# Mutating a helical minibinder against aspartate 1-decarboxylase

How does a helix grip a surface of short strands and loops, where acidic side chains and exposed backbone sit beside small nonpolar patches? Polar groups must find partners worth the water they give up, and nonpolar ones need a close fit. That is the problem at this site on bacterial aspartate 1-decarboxylase.

Target sequence: MFRTMFKSKIHRATVTQADLHYVGSVTIDADLMDAADLLPGELVHIVDIDNGARLETYVIEGERGSGVIGINGAAAHLVHPGDLVILISYAQVDDAEARTLRPKVVHVDADNRVVALGGDPSEPVPGSDTERPPASVARA

Starting binder, 66 residues: GLEEAFEEFVNSMGHFLRDSRERFREAIRSGGSLEDFFERFEEIAERKLKFHLRKFRREVERLLAQ

Co-folded model of the target and the binder:
Amino acid sequence: MFRTMFKSKIHRATVTQADLHYVGSVTIDADLMDAADLLPGELVHIVDIDNGARLETYVIEGERGSGVIGINGAAAHLVHPGDLVILISYAQVDDAEARTLRPKVVHVDADNRVVALGGDPSEPVPGSDTERPPASVARA
Amino acid sequence: GLEEAFEEFVNSMGHFLRDSRERFREAIRSGGSLEDFFERFEEIAERKLKFHLRKFRREVERLLAQ
């Protein structure tokens, strides 16, 4: 039996650019791709925290160390530079693998630099005094 | 140019304001908490303004260095 399991997410990253004229995709700094175990062409889900938009697209490798999160194509009508987003990937794994899978949660700063790797999306970024979880954060 | 950089800043903040207007309308329609609306609006406004001002300033500095 195969299960679709949460593989990784880049939590509360800042969209840096959006361009209607490019092919539908998301450009992601290669450092973030490495941390989130994302390959060029891989399917990723995007949730816009600021406006609630949800979409799916594929990953294009962006310049390493640039902090780029570029929304390309028609999605640029929904997701704008400066928005906070969550980029989520899933994996198809068998039942045995699913029971031992450890998902990767990538926490970033305002420049989209990796500041922590963790498993609990409700926890604040370690060492940050400017980010707090909401008092009523559900475990969902 | 410089004027175009400022217009991009204005346009970007305009998108945020129009989105916020729609969130306000929805809060009214749903009978939702206006206090929650203001808390979220203030949080996003501060972050968006900081982001777009920084982006605008960087572009001005880039243009002046040409």

The structures, and the effect of each mutation, are computed predictions rather than measurements.

The binder starts out leaning on its second helix. Its Arg47 and Lys48 both form salt bridges with target Asp50, Phe51 and His52 meet target Pro81, and Arg40 and Arg54 add polar contacts. All mutations are in the binder, and each trial is compared with the running best, initially this design.

## Trial 1: R47E and K48N

Q: What happens when two neighboring cations become an acid and an amide?

A: Predicted binding is greatly reduced, and the binder finds no reliable placement. Both original residues pair with target Asp50, and Lys48 also pairs with Asp83. Glu47 probably brings repulsion where there was attraction.

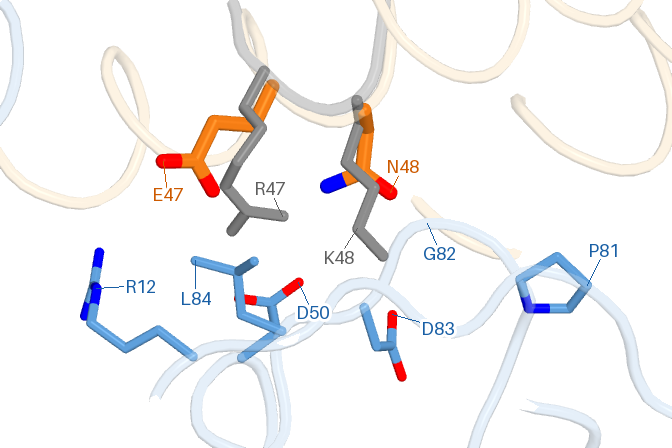
R47E and K48N laid onto the earlier pose near target Asp50 and Asp83, with old side chains gray, new ones orange and target residues blue. In every panel, a dashed line is a polar contact in that particular model; the text goes by what most predictions agree on, which may be fewer bonds.

## Trial 2: R47N and K48L

Q: How do two neutral replacements fare?

A: This is a far poorer predicted binder, again without a settled pose. No acid is added, so losing the salt bridges may be damaging enough.

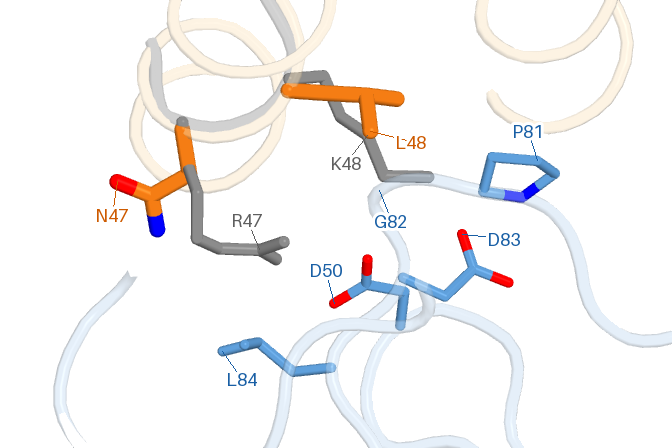
R47N and K48L on the earlier pose, beside target Asp50, Asp83 and Leu84.

## Trial 3: K48M and F51G

Q: What if Lys48 becomes methionine and Phe51 glycine?

A: The variant is predicted to bind much worse, with its position uncertain. Methionine has lysine's reach without its charge, while glycine removes the ring lying against target Thr14, Pro81 and Gly82. Either loss could matter.

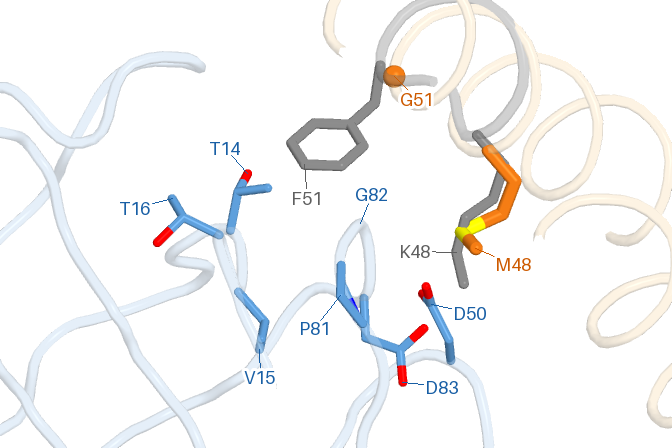
K48M and F51G on the earlier pose, near target Thr14, Pro81 and Asp83.

## Trial 4: H15F and R23K

Q: What do these two first-helix mutations do?

A: Predicted binding is essentially unchanged. Phe15 packs against target His80, which His15 only grazes, and Lys23 stays peripheral. Binder Phe51 and Lys55 gain contacts with target Thr16, but Arg47 loses its hydrogen bond to target Gly82. The starting design stays.

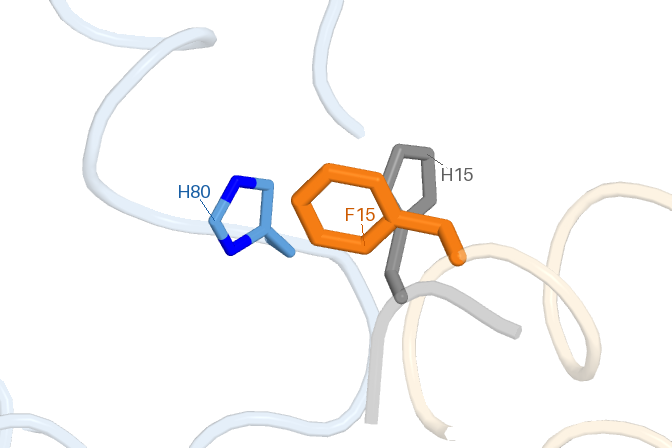
H15F beside target His80.

## Trial 5: K48R and H52F

Q: How does a different cation at 48 combine with a nonpolar ring at 52?

A: The pair is far inferior by the score and yields no dependable pose. Arginine keeps the charge, but its broader tip may fit poorly between target Asp50 and Asp83. Phenylalanine also cannot make His52's hydrogen bond to the target's Pro81 backbone.

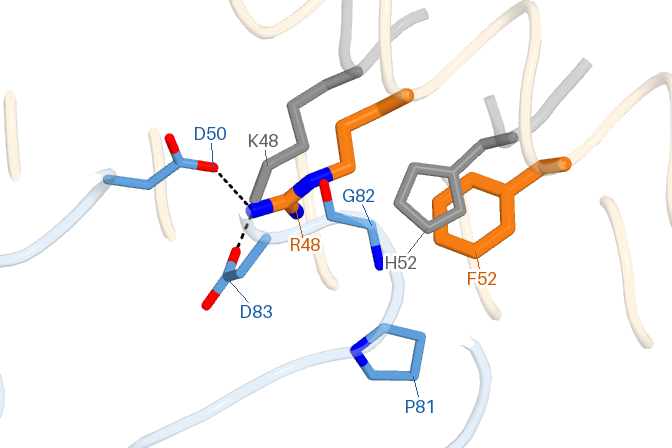
K48R and H52F near target Asp50, Pro81 and Asp83.

## Trial 6: R47E and R54W

Q: What follows from replacing two arginines?

A: Predicted binding is sharply reduced, and the docking becomes uncertain. Neither replacement can pair with an aspartate, as Arg47 does with target Asp50 and Arg54 with target Asp111.

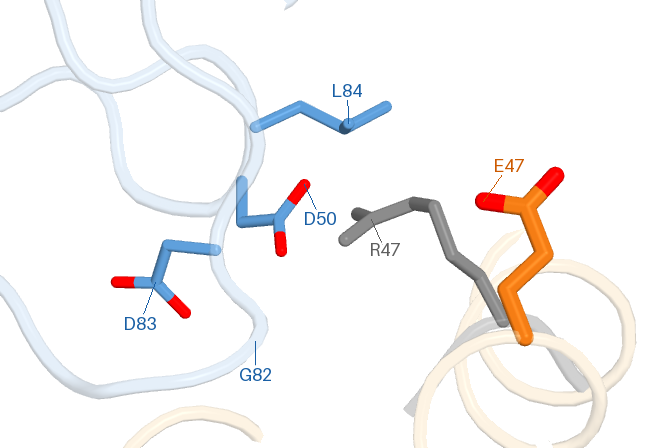
R47E beside target Asp50, Gly82 and Leu84.

## Trial 7: D19S, R40M and K48E

Q: How does the binder respond to three changes of charge?

A: It is predicted to bind far worse, with no clear pose. Asp19 hardly meets the target, whereas Arg40 hydrogen-bonds to the backbone of target Ile49 and Asp50. Glu48, an acid facing two aspartates, is the likeliest cause.

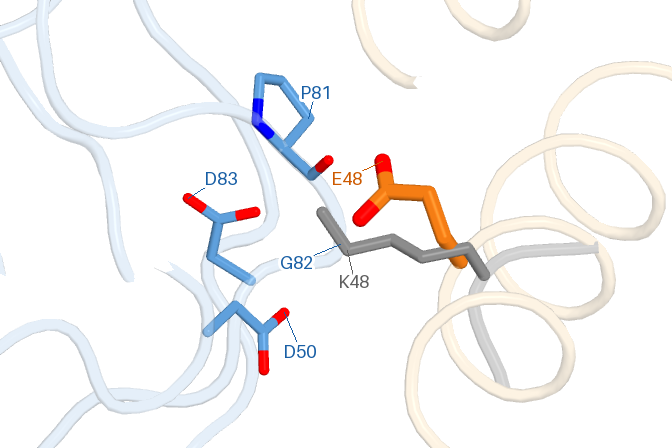
K48E on the earlier pose, near target Asp50 and Asp83.

## Trial 8: R47Q and F51S

Q: What about smaller, neutral, polar residues at 47 and 51?

A: The result is a much poorer predicted binder that cannot be placed reliably. Glutamine lacks the charge that suits target Asp50, and serine offers little of phenylalanine's packing surface.

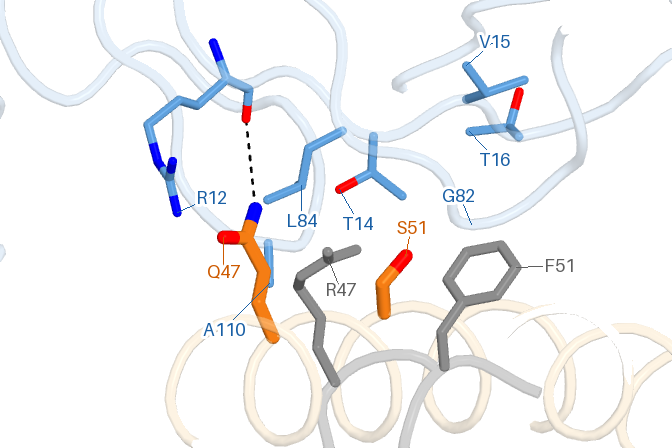
R47Q and F51S near target Thr14, Gly82 and Leu84.

## Trial 9: A5L, N11D and H52F

Q: What happens when H52F comes with two first-helix mutations?

A: Predicted binding is greatly improved, and all three carry into the new running best. Phe52 gives up histidine's hydrogen bond but still packs on target Pro81, a natural partner for an aromatic ring. Binder Ser12 now hydrogen-bonds to that proline's backbone, Glu8 packs against it, and Phe51 reaches target Thr16. Lys48 loses some packing but keeps its salt bridges.

Positions 5 and 11 make no lasting target contact before or after, though they might influence how the helices sit. No single mutation can take the credit, but K48R now looks the likelier problem in trial 5.

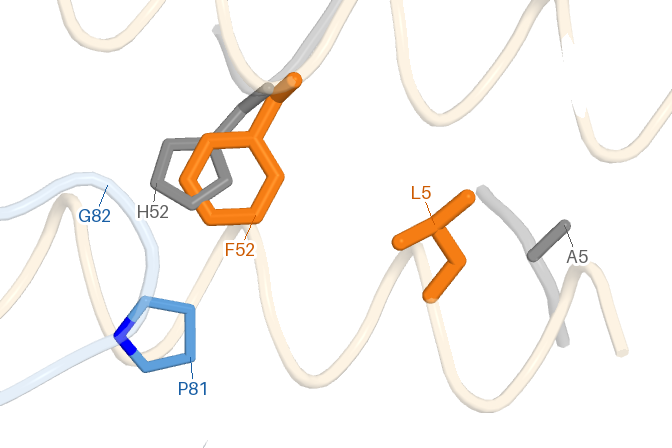
H52F and A5L, with target Pro81 and Gly82.

## Trial 10: E8K and F51L

Q: What do lysine at 8 and leucine at 51 change?

A: This variant is predicted to bind much worse. Leu51 merely brushes target Gly82, where the larger, flatter phenylalanine covers Thr14, Thr16, Pro81 and Gly82. Positions 8 and 52 also lose hold of target Pro81, suggesting that the whole cluster loosens.

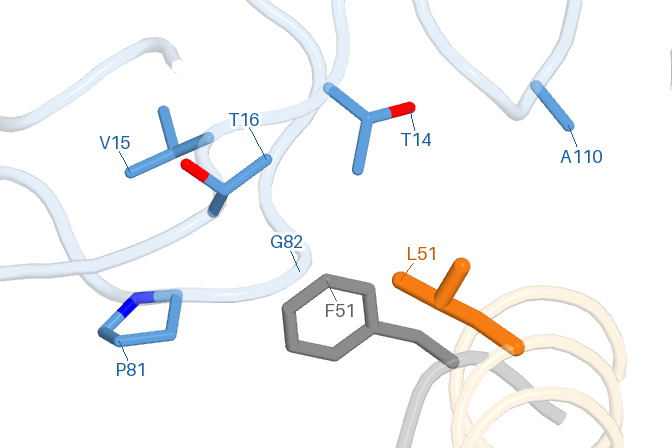
F51L near target Thr14, Thr16, Pro81 and Gly82.

## Trial 11: S12L and K48P

Q: How do leucine at 12 and proline at 48 fare?

A: Predicted binding is heavily reduced, leaving no trustworthy pose. Leucine lacks the hydroxyl that Ser12 can offer target Pro81. Proline removes Lys48's salt bridges and probably distorts the helix.

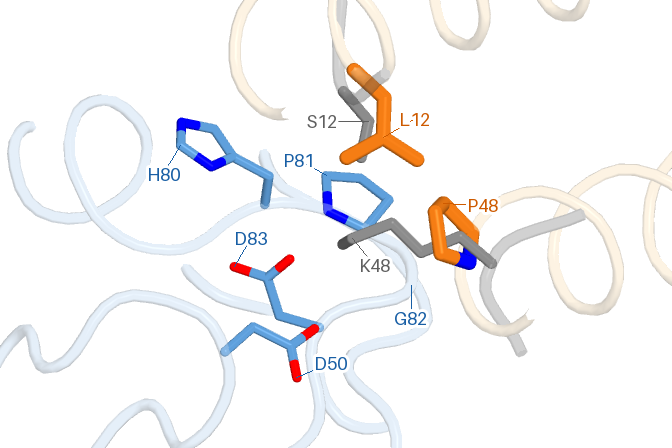
S12L and K48P on the earlier pose, near target Pro81 and Asp83.

## Trial 12: I44M and F51Y

Q: What comes of a flexible side chain at 44 and an added hydroxyl at 51?

A: The design is a poorer predicted binder. Met44 packs on target Asp50, as Ile44 does. Tyr51 keeps most of the ring's packing and adds hydrogen bonds to the backbone of target Val15 and Thr16. The contacts do not explain the decline, although burying a hydroxyl has a cost.

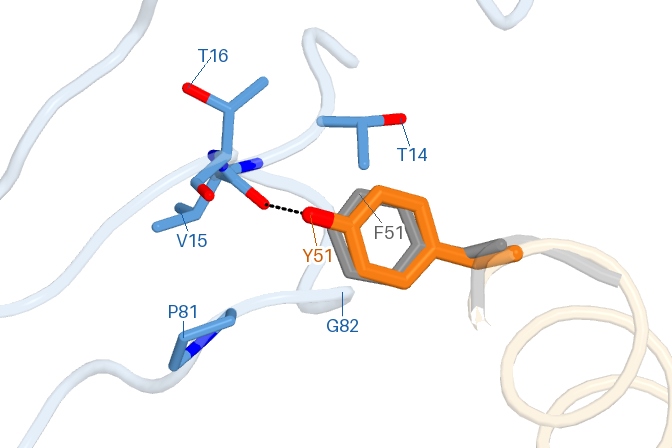
F51Y beside target Thr14, Val15 and Thr16.

## Trial 13: H15M and R47K

Q: What if His15 becomes methionine and Arg47 lysine?

A: Predicted binding is much reduced, and the pose is unresolved. His15 packs on target His80 in the running best. Arg47 pairs with target Asp50, hydrogen-bonds to the Gly82 backbone and rests on Leu84. Lysine keeps the charge but may be unable to do all three jobs.

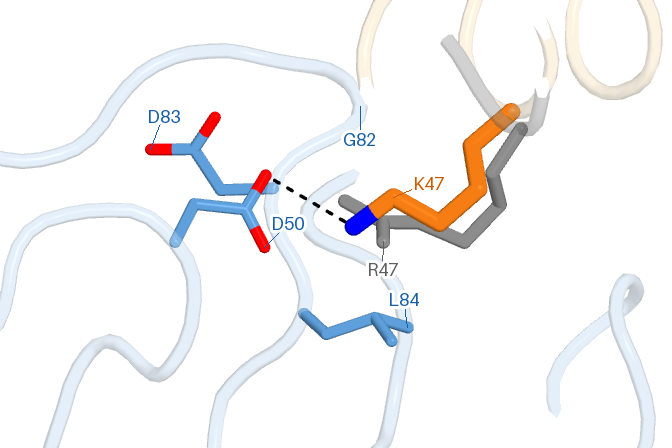
R47K beside target Asp50, Gly82 and Leu84.

## Trial 14: R47N and F51G

Q: How does the running best respond to shortening both side chains?

A: It becomes far inferior by the score, with no convincing placement. Asparagine probably cannot span target Asp50 and Gly82, and glycine leaves the patch around target Thr14 uncovered.

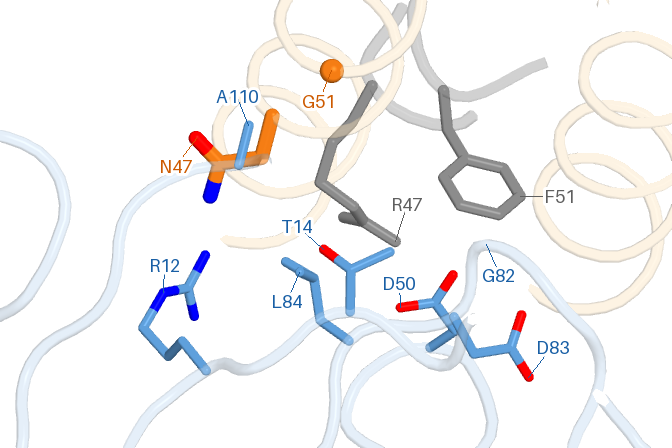
R47N and F51G near target Thr14, Asp50 and Gly82.

## Trial 15: S12G, H15E and D19L

Q: What does reworking the first helix's target-facing side do?

A: The variant is predicted to bind worse. Glu15 still packs on target His80, and Leu19 sits closer against Asn51. However, Gly12 loses the hydrogen bond to target Pro81, and Phe52 slips off that proline, which may outweigh the added packing.

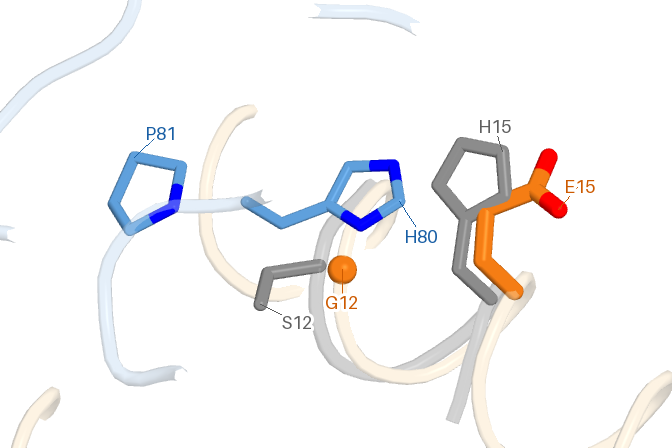
S12G and H15E near target His80 and Pro81.

## Trial 16: E8S, R40Q and R58I

Q: What follows from neutralizing three scattered charges?

A: Predicted binding is greatly reduced. Ser8 only skims target Pro81, Gln40 loses the backbone bonds to Ile49 and Asp50, and Ile58 gives up a salt bridge with Asp111. Binder Arg23 and Arg47 each lose a hydrogen bond and Phe52 loses its packing, so the disturbance is widespread.

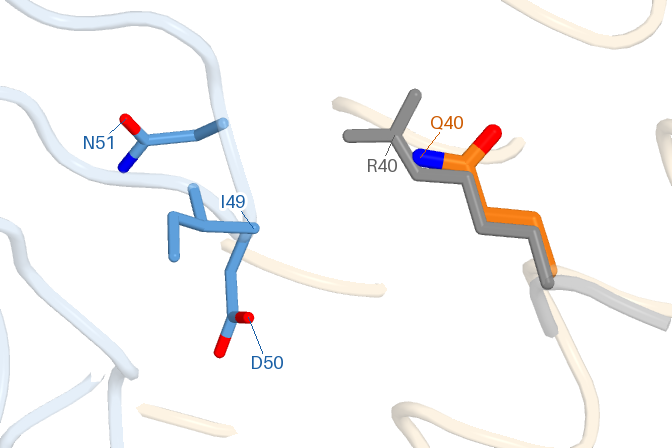
R40Q beside target Ile49, Asp50 and Asn51.

## Trial 17: H15Y and R40E

Q: How does tyrosine at 15 combine with a charge reversal at 40?

A: Predicted binding is about the same, and the running best stays. Tyr15 keeps the packing on target His80, while Glu40 makes no steady contact. Unless tyrosine compensates, Arg40's hydrogen bonds are dispensable, which points toward E8S or R58I in trial 16.

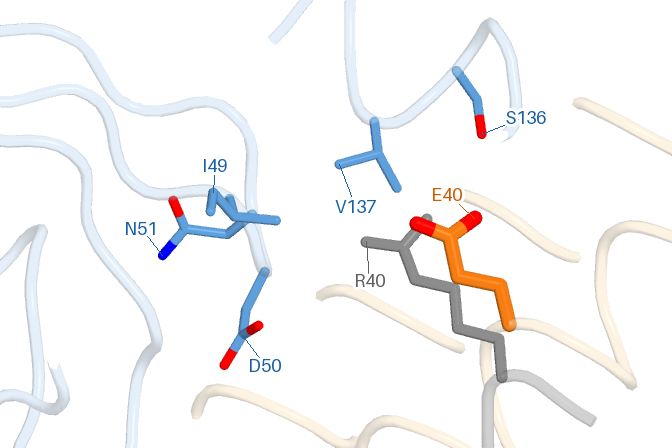
R40E near target Ile49, Asp50 and Asn51.

## Trial 18: R54K and L64R

Q: What do lysine at 54 and arginine at 64 bring?

A: This is a better predicted binder, and both mutations are kept. Lys54 preserves the salt bridge to target Asp111, and position 64 remains without steady contact. Binder Lys48 trades its bridge to target Asp50 for a hydrogen bond to the Pro81 backbone. These contacts do not show which mutation helps.

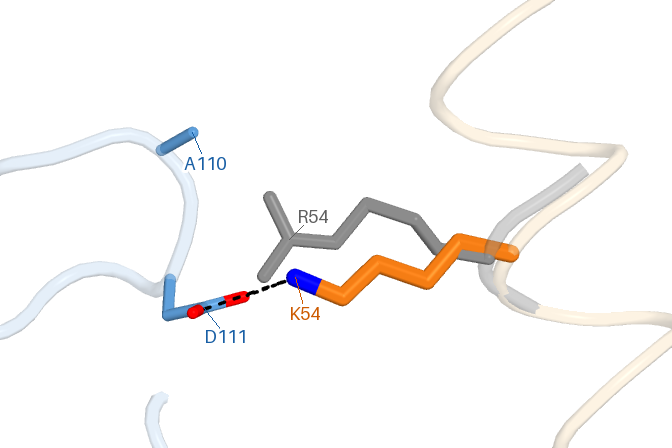
R54K beside target Ala110 and Asp111.

## What this target wants

The best design overall carries A5L, N11D, H52F, R54K and L64R. It is predicted to bind far better than the start, with a confidently modelled interface.

Final binder: GLEELFEEFVDSMGHFLRDSRERFREAIRSGGSLEDFFERFEEIAERKLKFFLKKFRREVERLRAQ

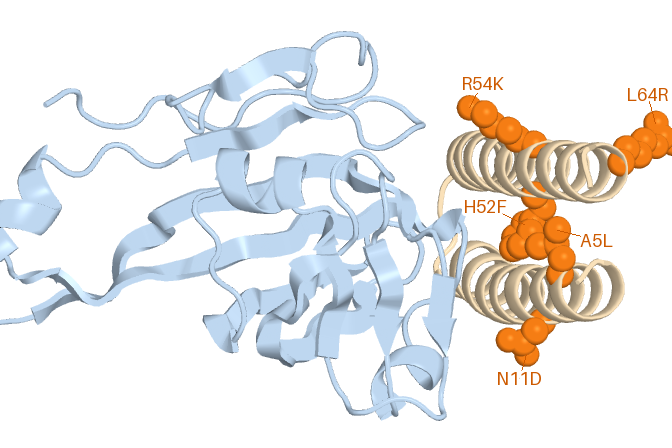
The final complex, with the target pale blue, the binder pale orange and the mutated side chains as orange spheres.

The predictions favor a core of binder Arg47 and Lys48, facing target Asp50 and Asp83, with Phe51 spread across target Thr14, Thr16, Pro81 and Gly82. Every variant altering these positions fares worse, even with a similar side chain, although none is changed alone.

Around that core, they favor enclosing target Pro81 with binder Phe52, a long side chain such as Glu8 and a small hydrogen-bond donor such as Ser12. Cations at binder positions 54 and 58 suit target Asp111. Position 15 accepts several aromatic rings, and position 40 appears flexible.

The changes to avoid are acidic or neutral residues at 47 and 48, swaps between arginine and lysine there, proline within the binding helix, and a smaller side chain at 51.